The starting design was a nanobody that sat against a largely helical surface of a DUF3106 domain-containing protein from Craterilacuibacter, using all three CDRs and some framework. All structures and effects described here were computed, and none was confirmed by experiment.

Target sequence: MTRRLLLCICLYALQASAGTPASPDWNELAEHERQLLAPLARDWNRYSAPKKQDMLALVPDGVTLPPAKRARLQSKLKRWAELTPAQRQLARQNWRKLQAMSPAQQQYWRQQHTPGSLAPR

Starting nanobody: QVQLQESGGGLVQAGGSLRLSCAASERLLRLEVVGWFRQAPGREREFLAQINRDGSSTYYAESVKDRTTISRDNAKNTVYLEMNNLNADDTGIYFCAADFLDTGLLDEDSMYWGQGTQVTVSS

The predicted pose of the binder on its target:
Amino acid sequence: MTRRLLLCICLYALQASAGTPASPDWNELAEHERQLLAPLARDWNRYSAPKKQDMLALVPDGVTLPPAKRARLQSKLKRWAELTPAQRQLARQNWRKLQAMSPAQQQYWRQQHTPGSLAPR
Amino acid sequence: QVQLQESGGGLVQAGGSLRLSCAASERLLRLEVVGWFRQAPGREREFLAQINRDGSSTYYAESVKDRTTISRDNAKNTVYLEMNNLNADDTGIYFCAADFLDTGLLDEDSMYWGQGTQVTVSS
């Protein structure tokens, strides 16, 4: 290996490391990541590092989906992004609350609440 | 790509118990919700139970909650369904399903589905 090849490899590796922080901003994502995760663009920079990593982990799976399934994934991402953290927590609390109710109370509660009001499709 | 594989089905005597396993790729740790459905012959697929990522929240369909337990072992990338006191109405294909999003109960639009495992309850 020539010294020139080694220097090119080092510079390339350093550039890749510098461009991939633990909590990347939207503009630091690769183009294919931005394309799949487009519904999250507006709010991306406010997400926690763990949440960004969870969403980025979708990308390998998302890019291999058939087009119809990929569109449904992106619609779910959009609906999720439109919920506030409090609304997401409320959705989680509601199914815990349902578990604590009697059968009659559960049936009544389900009739008064639709999944679309808390977790739109 | 996340893949779900059910196991533990087969022939079970009435009054007996089943324990189904849903094994997933290492990406199971990133799924917000994993759950179970079943489909009896000639009927629509019905929700049974779901569990969140850290196991702190579970939800069960009314029809099975008194004899059903869902649990999760993240080290083994596996979600379990245990059901006791089986009867003929429990015969069907049991499916594991999952989603990356914490938006409520799993439904037919859940992102990941297993192939299903047959459970047959005999008298």

Numbering runs sequentially along each chain, without an antibody scheme. In CDR3, F100, L101, T103 and M111 covered a hydrophobic patch around target L58, L73 and W80, while D99 paired with target K76. CDR1 and CDR2 presented arginines to target D54 and D61, and CDR2 also rested on target W95. Each round mutated the reference, meaning the best design so far, and only improvements were carried forward.

Round 1 tried D107L in CDR3, which was predicted to be neutral. The aspartate had no lasting partner, and the leucine only grazed target T114, suggesting a peripheral position. The pose shifted and binder R27 lost its hydrogen bond to the target A57 backbone. The reference stayed.

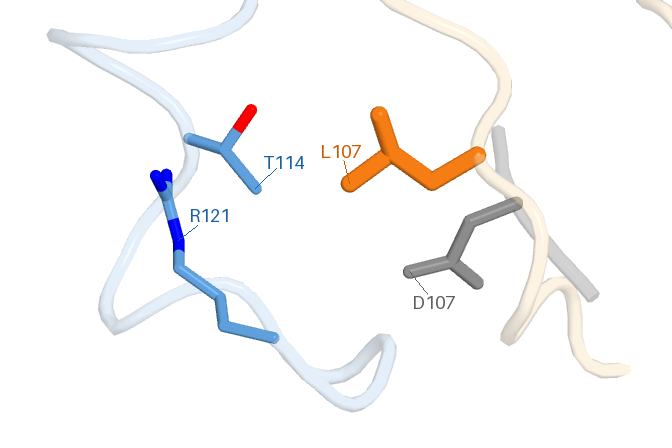
D107L near target T114 and R121, with the old side chain in gray, the new one in orange and target residues in blue. Each close-up shows one of several predicted models, with close polar atoms joined by dashes; the description keeps to bonds found in a majority of the models.

With D109N+Y112G in round 2, the modelled interaction got weaker. In CDR3, D109 had made a backbone hydrogen bond to target K76, and Y112 had hydrogen-bonded to target D61. The variant could not be placed reliably, so either the lost charge or the lost ring may have mattered.

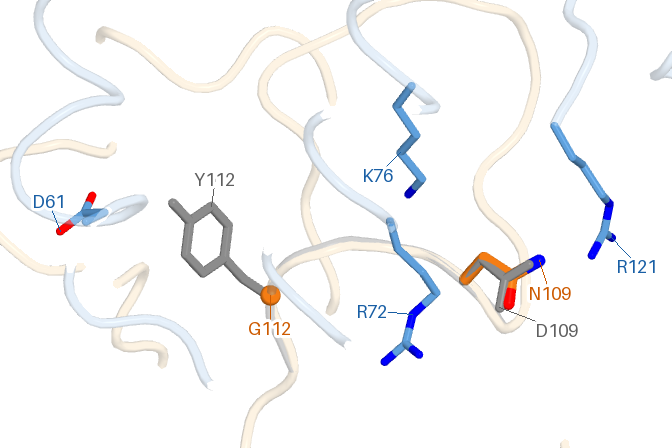
D109N+Y112G laid onto the earlier pose, beside target D61, R72, K76 and R121.

Round 3 introduced S57E+T103W, and predicted affinity increased. In CDR2, S57 had rested on target W95, whereas glutamate only brushed target R92. In CDR3, the larger tryptophan exchanged threonine's contact with target W80 for L83 and A91 as the pose shifted. Added hydrophobic burial is a plausible explanation, though the mutations were not separated. Both entered the reference.

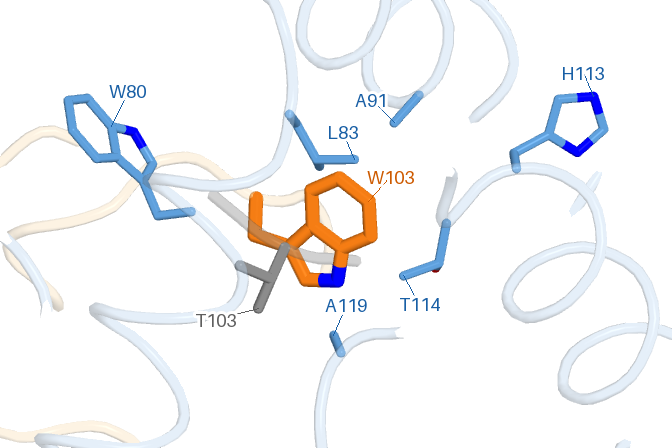
T103W among target residues including W80, L83 and A91.

Y59T+D99G, in round 4, was predicted to be deleterious. Y59 in CDR2 had lain against target W95 and hydrogen-bonded to the R92 backbone, while D99 in CDR3 had formed a salt bridge with target K76. The smaller replacements probably could not maintain these contacts, but no dependable pose emerged.

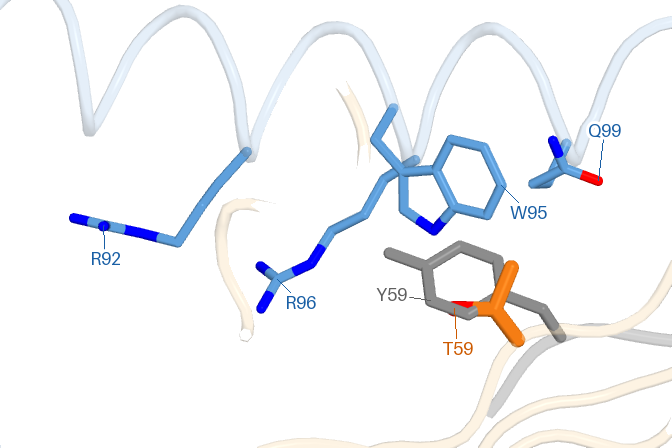
Y59T with target R92, W95, R96 and Q99.

In round 5, D102N+G104M made the modelled interaction much weaker. These CDR3 residues had only skimmed target R92 and W95, respectively, and the variant's placement was uncertain. The contacts did not explain the loss, although replacing glycine may have restricted the loop's shape.

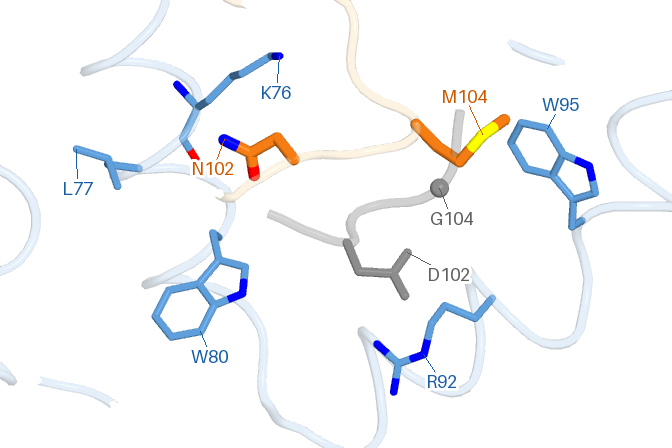
D102N+G104M superimposed on the earlier pose, near target W80, R92 and W95.

Round 6 paired E57Q+Y112R, and predicted affinity decreased sharply, leaving no trustworthy pose. Binder E57 had scarcely reached target R92, but binder Y112 had both pressed against and hydrogen-bonded to target D61. Arginine could in principle pair with that aspartate, so the tyrosine's shape may have mattered more than charge.

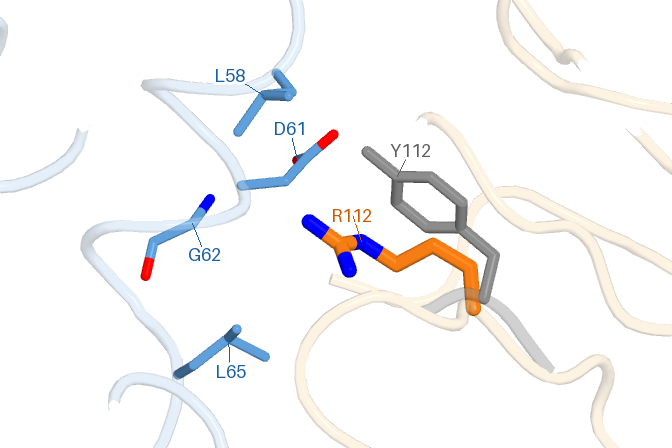
Y112R laid onto the earlier pose, with target L58, D61, G62 and L65.

Three conservative CDR3 mutations, F100Y+L101I+D109E, weakened the modelled interaction in round 7. F100 had contacted target L58, L73 and L77, whereas the more polar tyrosine lay against A57 and L58. Isoleucine kept target M55 and W80 but traded K76 and L77 for L58. Glutamate retained the salt bridge to target R72 without the backbone bond to K76. Binder W103 also changed partners, suggesting that the loop had repacked less favorably.

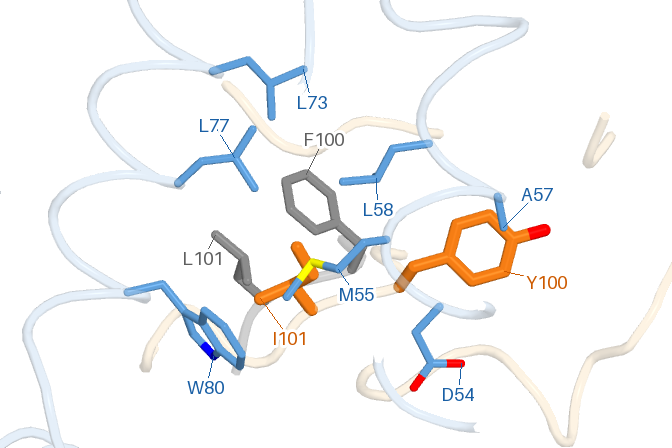
L101I and F100Y with target M55, A57, L58, L73, L77 and W80.

Round 8 combined W103T+M111F in CDR3, and predicted affinity decreased. Restoring threonine gave up target L83 and A91 for W80. Phenylalanine met target L65, R72 and L73, where methionine had met D61 and L73. Losing the tryptophan's bulk may have been the cost, but this round alone could not assign it.

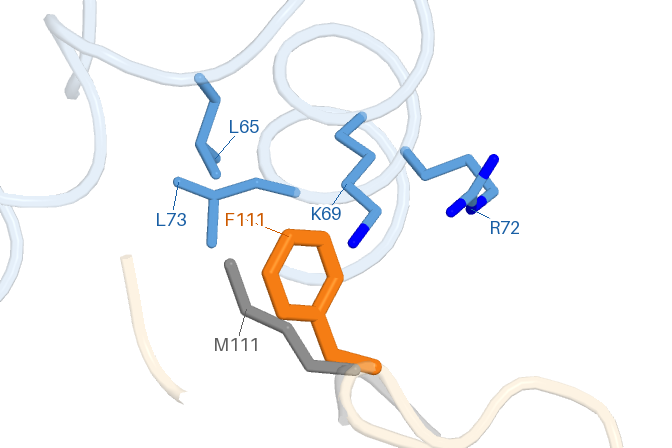
M111F near target L65, K69, R72 and L73, with the old binder laid onto the new pose.

Round 9 combined E32Q+M111F, which was predicted to be beneficial and became the reference. In CDR1, E32 had held a negative charge near target D54, and neutral glutamine formed a hydrogen bond there instead. In a shifted pose, binder F111 nestled among target L65, K69, R72, L73 and K76, whose aliphatic portions suit an aromatic ring. Relieved repulsion and fuller packing could both have contributed.

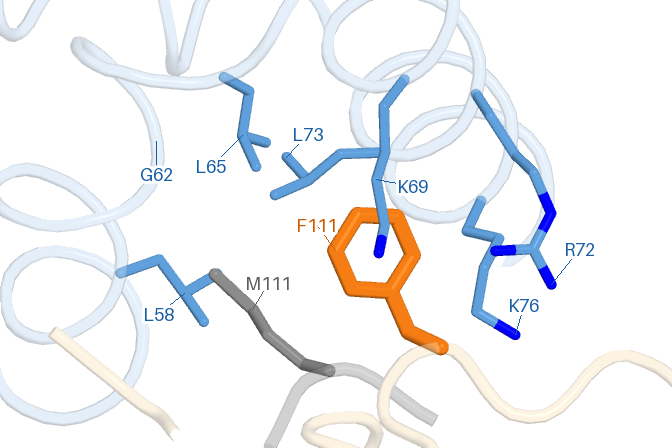
M111F with target L65, K69, R72, L73 and K76.

D109Y in round 10 was predicted to be strongly deleterious. This CDR3 aspartate had formed salt bridges with target R72, K76 and R79, plus backbone hydrogen bonds to R72 and K76. Tyrosine merely leaned on target R72, and binder F47 and Y59 lost contacts elsewhere. The basic cluster appeared to favor a compact acidic partner.

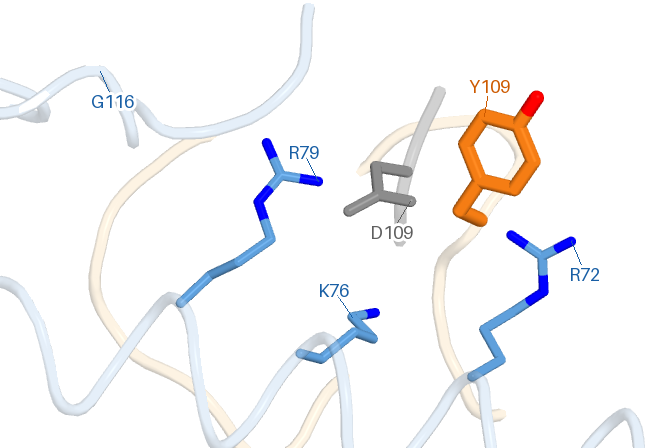
D109Y facing target R72, K76, R79 and G116.

After L106S in round 11, the modelled interaction got stronger, and the mutation was kept. This CDR3 leucine had made a backbone hydrogen bond to target W95. Serine had no persistent contact, and neighboring binder L105 took over that bond. The contacts offered no clear reason for the gain, though a small polar residue may have suited the loop better.

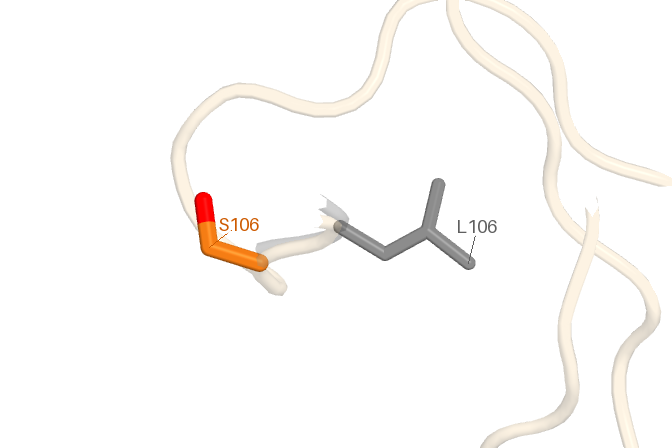
L106S with the old binder laid onto the new pose and no target residue close enough to draw.

Round 12 brought L31S+D99T+F100I, and predicted affinity decreased greatly. L31 in CDR1 had hardly touched target L58, but binder D99 had paired with target K76, and binder F100 had sat among target L58, L73, K76 and L77. No reliable pose remained, plausibly because a charge and a central ring were removed together.

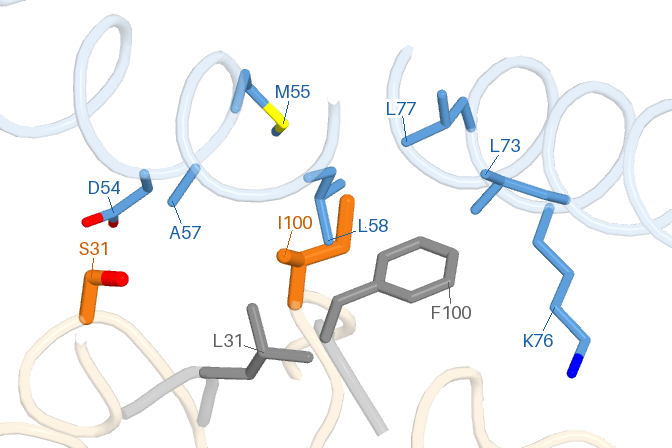
F100I and L31S with target residues including L58, L73, K76 and L77.

R53Y+F100V+D109E left the modelled interaction far weaker in round 13, without a settled pose. R53 in CDR2 had formed a salt bridge with target D54, as binder D109 had with target K76 and R79. Tyrosine removed a charge, glutamate lengthened an acid, and valine probably underfilled the site of binder F100. Their separate costs were unknown.

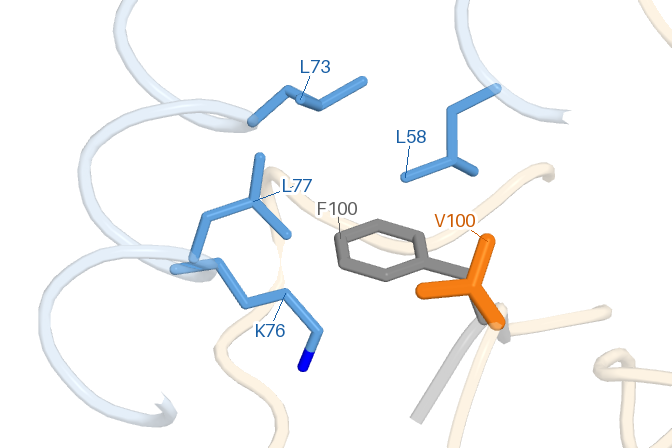
F100V overlaid on the earlier pose, amid target L58, L73, K76 and L77.

In round 14, R30M+R53K+S110A increased predicted affinity and gave a new reference. R30 in CDR1 had by then no stable partner, whereas methionine lay against target L58 and D61. Lysine in CDR2 preserved the salt bridge to target D54, and alanine in CDR3 gave up only a glancing contact with target R72. The new packing may have outweighed the loss of binder R27's salt bridge and Q32's hydrogen bond, but no mutation was tested alone.

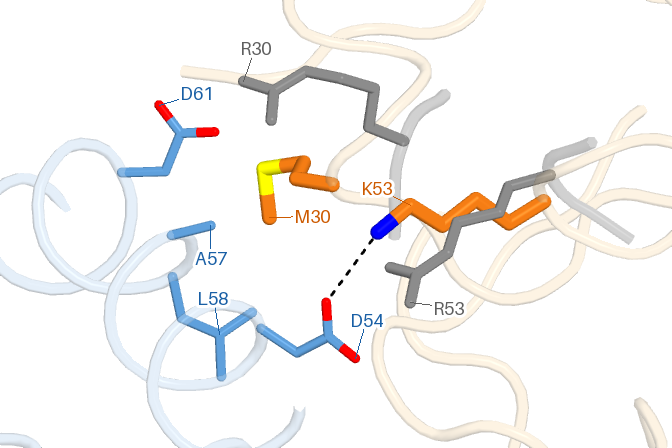
R30M and R53K beside target D54, A57, L58 and D61.

Round 15 tested F111L, which was predicted to be deleterious. The CDR3 phenylalanine had spanned target L65, K69, R72, L73 and K76, while leucine reached only L73. Binder M30 also lost contact with target L58. Hydrophobicity alone seemed insufficient here without the ring's breadth.

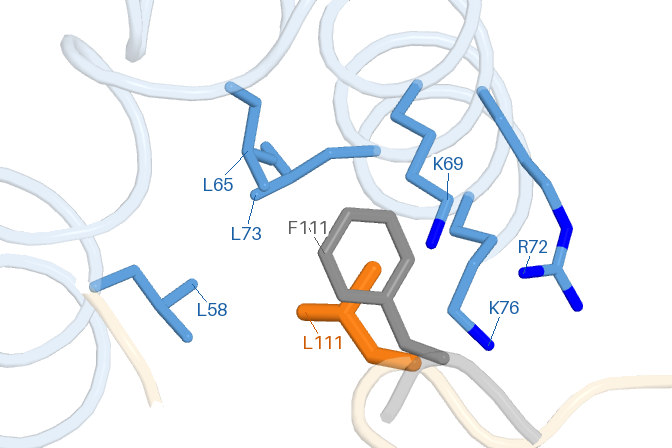
F111L with target L58, L65, K69, R72, L73 and K76.

With E26K+E57Y+F100E in round 16, predicted affinity decreased steeply and the pose became uncertain. E26 in CDR1 had been near the like-charged target D61, and E57 in CDR2 had lacked a regular partner. The likeliest problem was a carboxylate replacing binder F100 among target L58, L73 and L77, since burying a charge is costly.

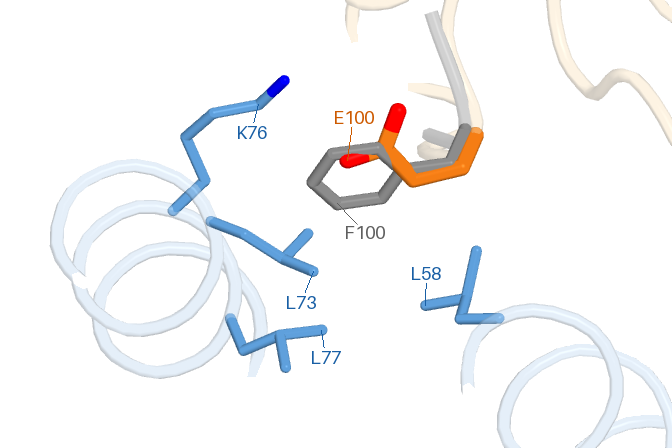
F100E with target L58, L73, K76 and L77.

F100W+L105Y, in round 17, was predicted to be strongly deleterious. Tryptophan kept the phenylalanine's target partners. Also in CDR3, L105 had made a backbone bond to target W95, whereas tyrosine spread over target W80, L83, R88, A91 and R92 and hydrogen-bonded to R92. The pose shifted, and binder W103 and Y59 lost their packing on target W80 and W95, respectively. The added bulk may have displaced better contacts than it created.

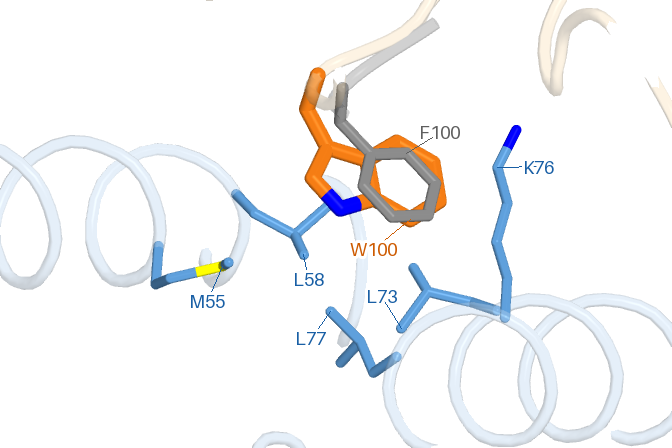
F100W with target M55, L58, L73, K76 and L77.

The best design overall came from round 14 and carried R30M+E32Q+R53K+S57E+T103W+L106S+S110A+M111F. Its modelled interaction was far stronger than the starting design's, and its interface was predicted with confidence.

Final nanobody: QVQLQESGGGLVQAGGSLRLSCAASERLLMLQVVGWFRQAPGREREFLAQINKDGSETYYAESVKDRTTISRDNAKNTVYLEMNNLNADDTGIYFCAADFLDWGLSDEDAFYWGQGTQVTVSS

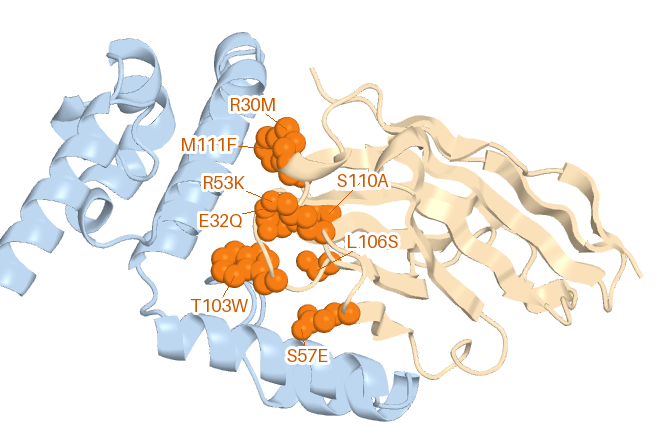
The whole final complex, with the target in pale blue, the binder in pale orange and side chains that differ from the start as orange spheres.

Against this target, the predictions favored an aromatic CDR3 core: F100 on target L58, L73 and L77, F111 between target L65 and K76, and W103 alongside L101 on target W80. Around it they favored matched charges, with binder D99 and D109 facing the basic patch at target K76, and a basic residue at binder position 53 facing target D54. Binder F47, Q50 and Y59 covered target W95. Serine was preferred to leucine at binder position 106, while hydrophobic M30 and neutral Q32 were supported only in combinations. The predictions argued against shrinking binder F111 or replacing D109. On the less direct evidence of combined mutations, they also disfavored an acid near target D54, any tested replacement of binder F100, and the loss of binder D99 or Y112.